# Substitutions in a minibinder against Blastocystis 6-phosphogluconolactonase

The target, 6-phosphogluconolactonase from Blastocystis: MHQFKVVEKAKIGEEVCKLLEIIFHDKEKNGLDLYIAVSGGSQPALVAEAFLHSSIHWERVHFFFTDERCVPLTHPDSNYEAWNRLFFSIAKIPSTHVHHIVEPIESPEVAAKQYALDLQMLPKRNGIPVFDVLLLGMGPDGHTCSLFPGHKEIENTTDIVTYIEDSPKPPKQRITLTLPVLNNASHVFFIVTGKDKKSCLDAIRDGTSQLPSSRVSPTAGDCIWFVDPAAYGV

The starting 72-residue minibinder: GDLLEETSEKIPMLIIKSKGKYYLIVKDTKNPSNPSKYSSSENFDEILKIFDKIAENAESDDIMEIVDELMQ

The predicted pose of the binder on its target:
């Protein structure tokens, strides 16, 4: 079930971080590392300040990417580049705990297979890797990760990571986590801002949508949307 | 691209064909936080020989050193 929290854009990072701190300290109390996958776009800028001031012991946290552009890690379109510039390098996250795509990028397919093997370090449920937290975004077309409406990758239920060569948004070549992985997560946090998201959010709230974001429904976890008033329509 | 060989037993690894090249991809089992390693060749037999040598040595304490030497 999708739960919605309407939060002013400037406060979204704090609200996400409050829940992340609770999850982290429960994991730490049990002697476990926290596994999180993060998205690009506005997401690192929205959460980085709150993360930097949190009570989280980042040496116990492993970062993966929900999707990635098949570009060099220094390229301005790289999700790793944005996260490293805004958070990882400032917080001094250990390099062993930031699981980015491997350079050189031979092809999207090779990158996807490499990333799938890297995911095997995660705990599994029914043979599928389990993230503690997914930080997801949603585009104005309702896509999440690099799973776009009307494209075959949203229907991939056999791979944990797949690749894209025809993304509707540049760069065209990407890798992405698939629905089986997204729906195996313990906590899904959507972070969605701006009025251009309202129509897709209305369809999700109404229960009539088959958009990729609507199809994210964790089977053994929760799904919380952190949305600003403009996106929610209030 | 085509999946040609795979093992998930002691050393998870696979061979794929992509754009006229064969790629061997091997998980780092000594330090799971390290990224997976890969080697490529236009010659399938070269890649398969490396795959087979790694599989034959899967129980070795030095397996990742062997992988690094074979896949350089």
């Amino acid at each position: 079930m999708h739960q919605f929290k309407v939060v002013e854009k400037a406060k979204i990072g704090e609200e996400v971080c409050k829940l992340l701190e609770i999850i982290f300290h429960d994991k730490e109390k049990n002697g476990l590392d926290l596994y999180i996958a993060v998205s690009g776009g506005s997401q690192p800028a929205l959460v980085a300040e709150a993360f930097l001031h949190s009570s989280i012991h980042w040496e116990r946290v492993h970062f993966f990417f929900t999707d990635e552009r098949c570009v060099p890690l220094t390229h301005p379109d790289s999700n790793y580049e944005a996260w490293n510039r805004l958070f990882f390098s400032i917080a001094k996250i250990p390099s062993t705990h930031v699981h980015h795509i491997v350079e050189p990028i031979e092809s999207p397919e090779v990158a996807a297979k490499q990333y799938a093997l890297d995911l095997q370090m995660l705990p599994k449920r029914n043979g599928i890797p389990v993230f503690d937290v997914l930080l997801l975004g949603m585009g104005p077309d309702g896509h999440t990760c690099s799973l776009f409406p009307g494209h075959k990758e949203i229907e991939n239920t056999t791979d944990i990571v797949t690749y894209i060569e025809d993304s509707p948004k540049p760069p065209k070549q990407r890798i992405t986590l698939t629905l089986p992985v997204l729906n195996n997560a313990s906590h899904v946090f959507f972070i969605v801002t701006g009025k251009d998201k309202k129509s897709c959010l209305d369809a999700i709230r109404d229960g009539t949508s088959q958009l990729p974001s609507s199809r994210v429904s964790p089977t053994a976890g929760d799904c919380i949307w952190f949305v600003d008033p403009a996106a929610y329509g209030v | 691209g085509d999946l040609l060989e795979e093992t998930s037993e002691k050393i998870p690894m696979l061979i794929i064909k992509s754009k006229g090249k064969y790629y061997l991809i091997v998980k780092d089992t000594k330090n799971p936080s390290n990224p997976s390693k890969y080697s490529s060749s236009e010659n399938f037999d070269e890649i398969l020989k490396i795959f087979d040598k790694i599989a034959e040595n899967a129980e070795s304490d030095d397996i990742m050193e062997i992988v690094d030497e074979l896949m350089q």

The site centers on a target helix carrying E109, V110, K113, Q114, L117 and D118. The binder lays L14, I16, Y23 and I25 of its strands against this helix, while a loop reaches toward the target's T96 and V102. Every structure and binding outcome here is computed, and none is measured. Each variant is compared with the baseline, the best design so far.

## S to A at position 36

What this substitution does, basically, is leave predicted binding about where it was. In the binder's loop, S36 packs against target L117 and hydrogen-bonds to D118 through both side chain and backbone. Alanine keeps the packing and backbone bond and adds contact with Q114, perhaps offsetting the lost hydroxyl. The baseline keeps serine.

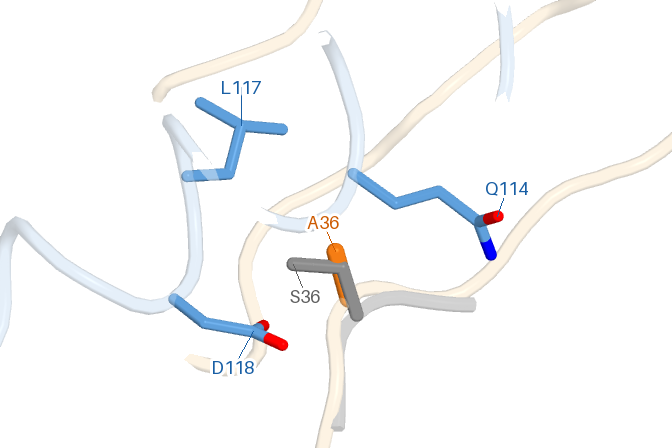
S to A at position 36 beside target Q114, L117 and D118, with the old side chain gray, the new one orange and target residues blue. Each close-up shows one of several predicted models, with close polar atoms joined by dashes; the discussion ignores those that don't recur across predictions.

## P to V at position 35

Were the binder to take valine here, the predicted result would be a large loss of binding. Binder P35 rests on target V102, but the variant yields no reliable bound structure. Proline's ring may hold this loop in shape.

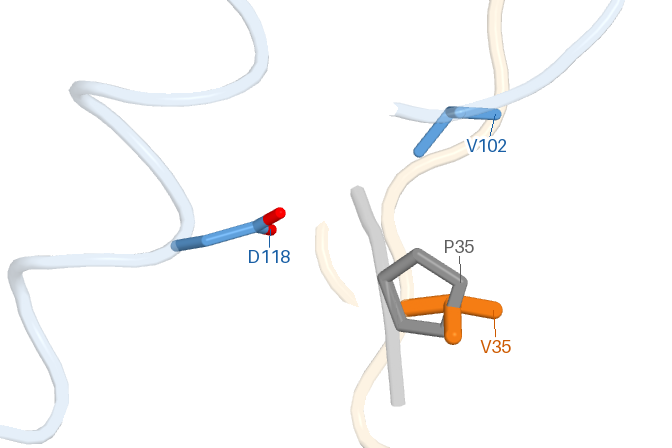
P to V at position 35, with target V102 and D118.

## P to Y at position 35

Tyrosine is likewise predicted to make a much looser binder. It contacts target H100 as well as V102, but binder S33 lets go of target T96. Both replacements are consistent with a loop that depends on proline's geometry.

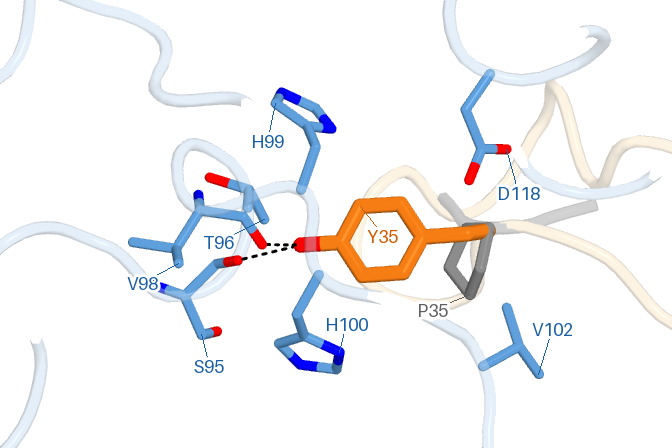
P to Y at position 35, with target residues including T96, H100 and V102.

## S to F at position 33

Under this substitution, modelled affinity moves downward. S33, in the same binder loop, touches target T96 and hydrogen-bonds to its backbone. Phenylalanine adds packing on target H62, H97 and M121 but cannot make that bond, and binder I25 and P35 lose their contacts with target K113 and V102, respectively.

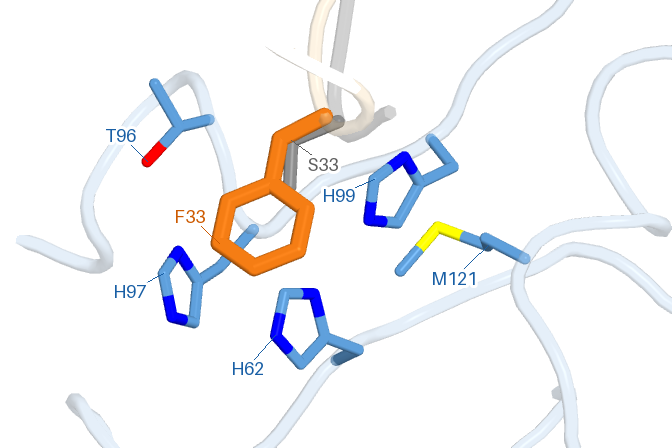
S to F at position 33, with target H62, T96, H97, H99 and M121.

## S to K at position 33

In the lysine variant, predicted recognition is also poorer than in the baseline. Lysine lies against target H62, T96 and H97, again without the hydrogen bond. Two very different large side chains both do worse, suggesting that a small polar residue suits this spot.

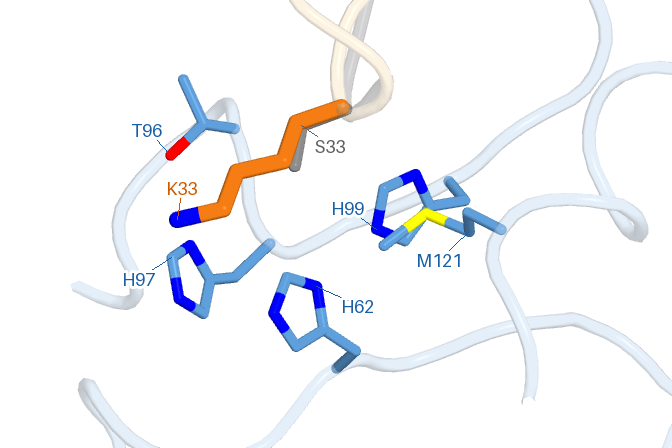
S to K at position 33, with target H62, T96, H97, H99 and M121.

## L to F at position 14

What phenylalanine does here is reduce predicted binding. On the binder's second strand, L14 packs against target L117, and the ring reaches K113 too. Meanwhile binder I25 loses K113, and binder S33 and Y38 lose hydrogen bonds to target T96 and E106. The extra bulk may shift how the sheet sits.

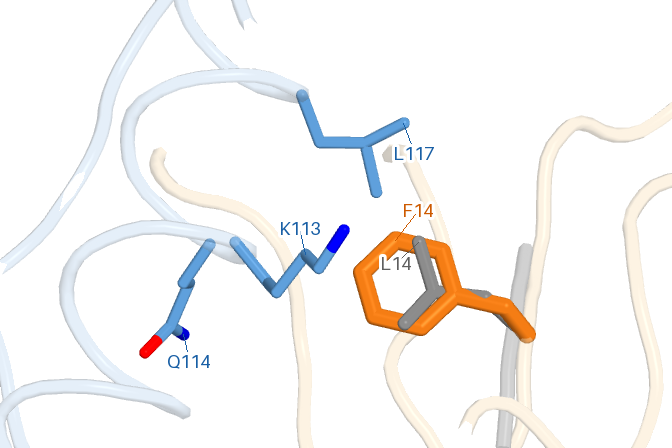
L to F at position 14, with target K113, Q114 and L117.

## T to L at position 29

Were the binder to take leucine here, the result would be an improvement in predicted binding. T29, in a binder loop, has no lasting target contact, whereas leucine packs against target Q120 and M121, plausibly burying more nonpolar surface. Salt bridges also appear from binder D2 to target K113 and binder K27 to target D118, though binder G1, P35 and S36 each give up a contact. L29 joins the baseline.

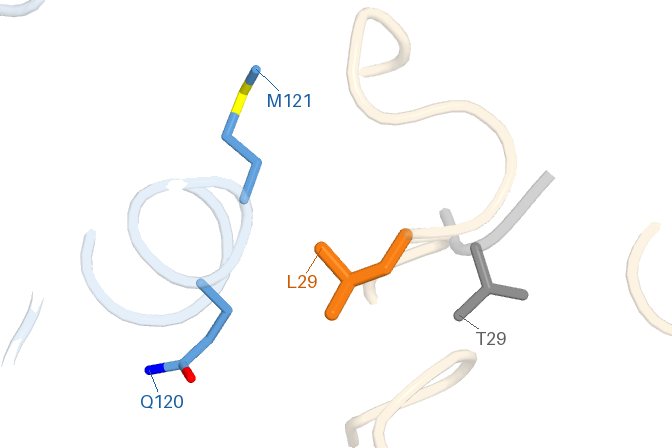
T to L at position 29, with target Q120 and M121.

## K to G at position 19

Glycine is predicted to make a far looser binder. In the baseline, binder loop residue K19 only grazes target E165, and glycine makes no stable contact. The binder's D2 salt bridge and L29 packing also disappear. So faint a contact hardly explains the drop; added loop flexibility or lost charge attraction may contribute.

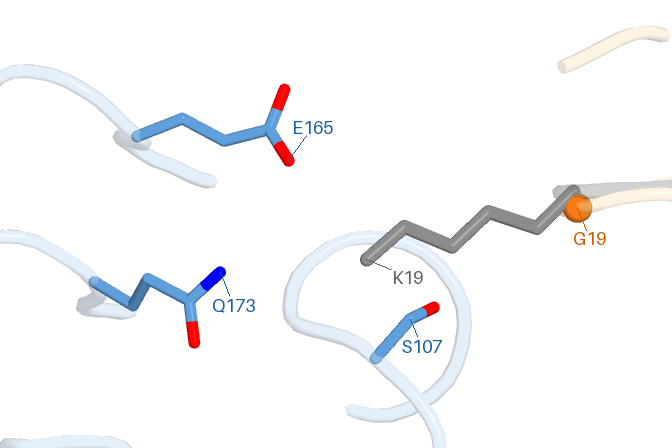
K to G at position 19, with target S107, E165 and Q173.

## D to E at position 52

Under this substitution, computed affinity hardly moves. Position 52 lies in the binder's helix, where neither residue engages the target, and the charge is unchanged. The baseline keeps aspartate.

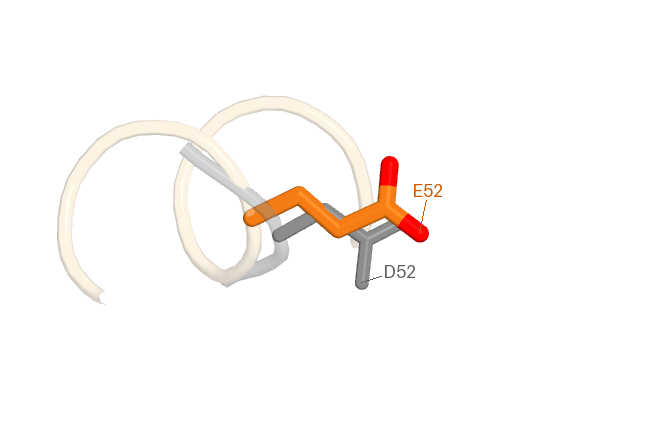
D to E at position 52, with no target residue close enough to show.

## I to V at position 25

In the valine variant, predicted recognition is far poorer than in the baseline. I25, on the binder's third strand, spans target K113, Q114 and L117. Valine, one carbon smaller, no longer reaches K113. The binder's D2 salt bridge and L29 packing go too, despite new contacts from its G1 and Y38. Isoleucine's reach probably helps seat the whole interface.

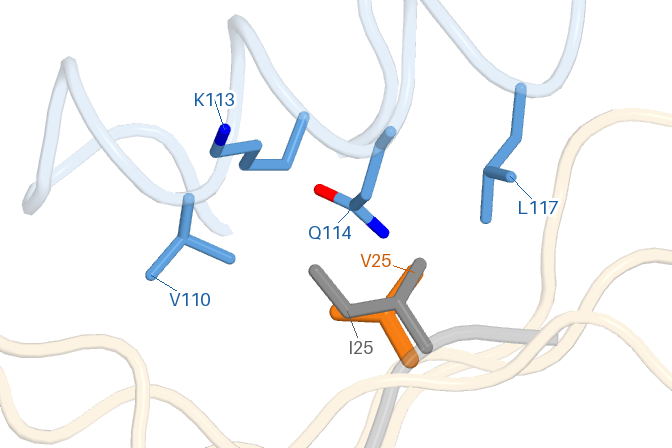
I to V at position 25, with target V110, K113, Q114 and L117.

## K to I at position 27

What isoleucine does here is sharply reduce predicted binding. Binder loop residue K27 packs against target L117 and D118 and forms a salt bridge with the latter. The variant has no dependable modelled complex, so its contacts are unknown. A likely cost is leaving the target's carboxylate beside a nonpolar group.

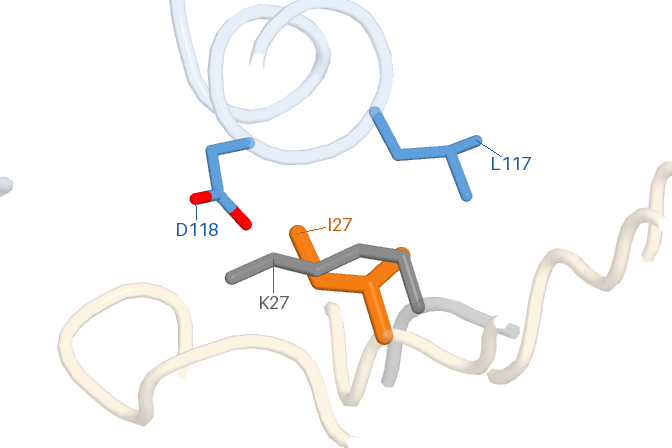
K to I at position 27, with target L117 and D118.

## S to T at position 18

Were the binder to take threonine here, there would be little change in predicted binding. On the binder's second strand, S18 hydrogen-bonds to target S107. Threonine bonds to target E109 instead, and binder P35 regains target V102. Either hydroxyl seems adequate, and serine stays.

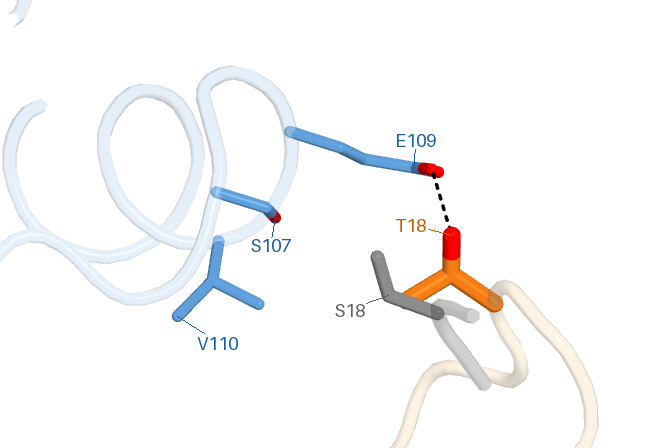
S to T at position 18, with target S107, E109 and V110.

## S to A at position 36, with L29 present

Alanine is now predicted to make a tighter binder than the baseline. In this background, binder S36 packs on target Q114 and bonds to its backbone, while its own backbone bonds to D118. A36 keeps the packing and bonds to both through its backbone. Binder P35 and Y38 gain packing on target V102 and V110, respectively, while binder S18 loses target S107.

The same substitution was neutral earlier, so L29 may position the loop in a way that favors a methyl group. A36 joins the baseline.

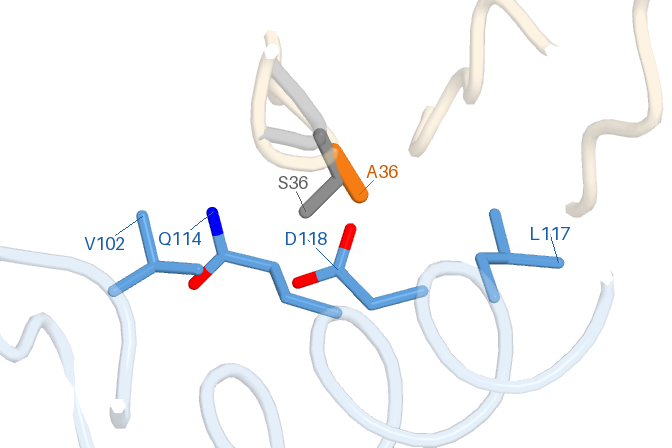
S to A at position 36, with target V102, Q114, L117 and D118.

## E to R at position 5

Under this charge reversal, predicted affinity moves downward. Neither residue holds a target contact from the binder's first strand. However, binder D2 loses its salt bridge with target K113, while binder G1 gains a backbone bond to target E109. The effect seems indirect, perhaps electrostatic.

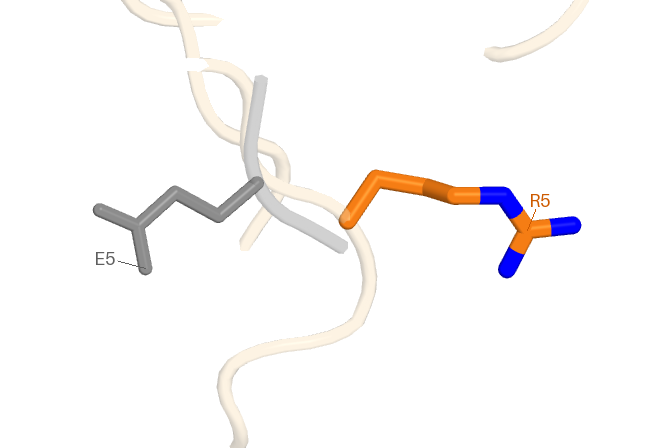
E to R at position 5, with no target residue close enough to show.

## P to D at position 12

In the aspartate variant, modelled recognition is poorer than in the baseline. Binder loop residue P12 just brushes target L117; aspartate packs against it and hydrogen-bonds to Q120. Other contacts form too, but binder Y23, K27 and L29 lose packing on target E106, D118 and Q120, respectively. Losing proline's rigidity, or placing a charge beside leucine, may outweigh the gains.

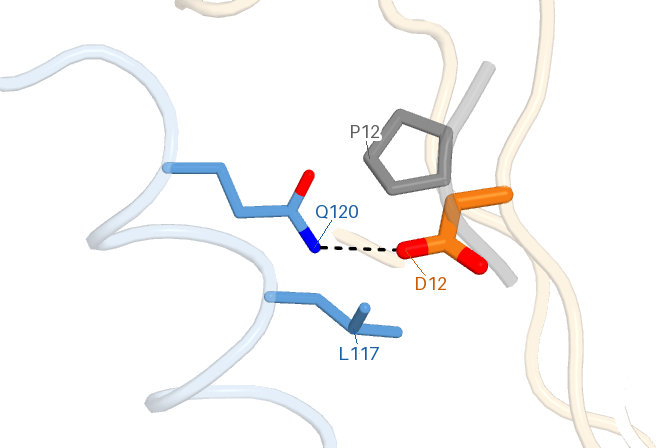
P to D at position 12, with target L117 and Q120.

## The best design and what the target favors

The best design carries T to L at position 29 and S to A at position 36, and is predicted to bind far better than the starting one.

Its sequence: GDLLEETSEKIPMLIIKSKGKYYLIVKDLKNPSNPAKYSSSENFDEILKIFDKIAENAESDDIMEIVDELMQ

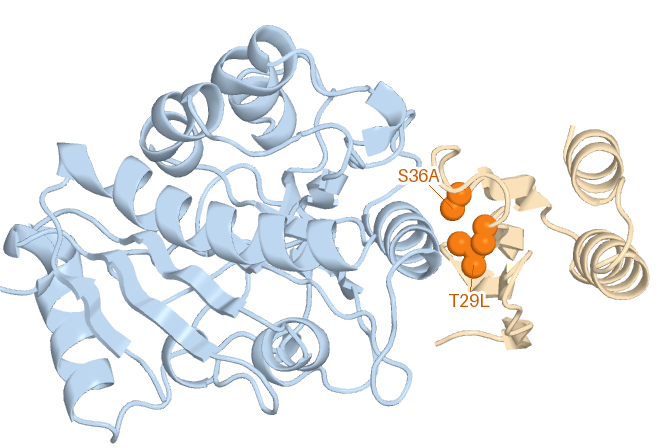
The whole final complex, with the target pale blue, the binder pale orange and side chains that differ from the start as orange spheres.

The predictions favor closely fitted aliphatic side chains along the target helix: binder L14 and I25 against K113 and L117, and L29 against Q120 and M121. Binder I16, Y23 and Y38 cover the target's E106 to K113 stretch, though they are untested by substitution.

Around that core, the modelled interface pairs binder K27, D2 and K19 with target D118, K113 and E165, respectively. The binder's loop does best with serine at 33, proline at 35 and, once L29 is present, alanine at 36. Position 18 accepts serine or threonine.

The predictions argue against bulk at binder positions 14 and 33, shortening I25, removing the lysines at 19 and 27, replacing the prolines at 12 and 35, and reversing the charge at 5. Extra contacts at a substituted position often come with losses elsewhere, so judge each variant by its whole interface.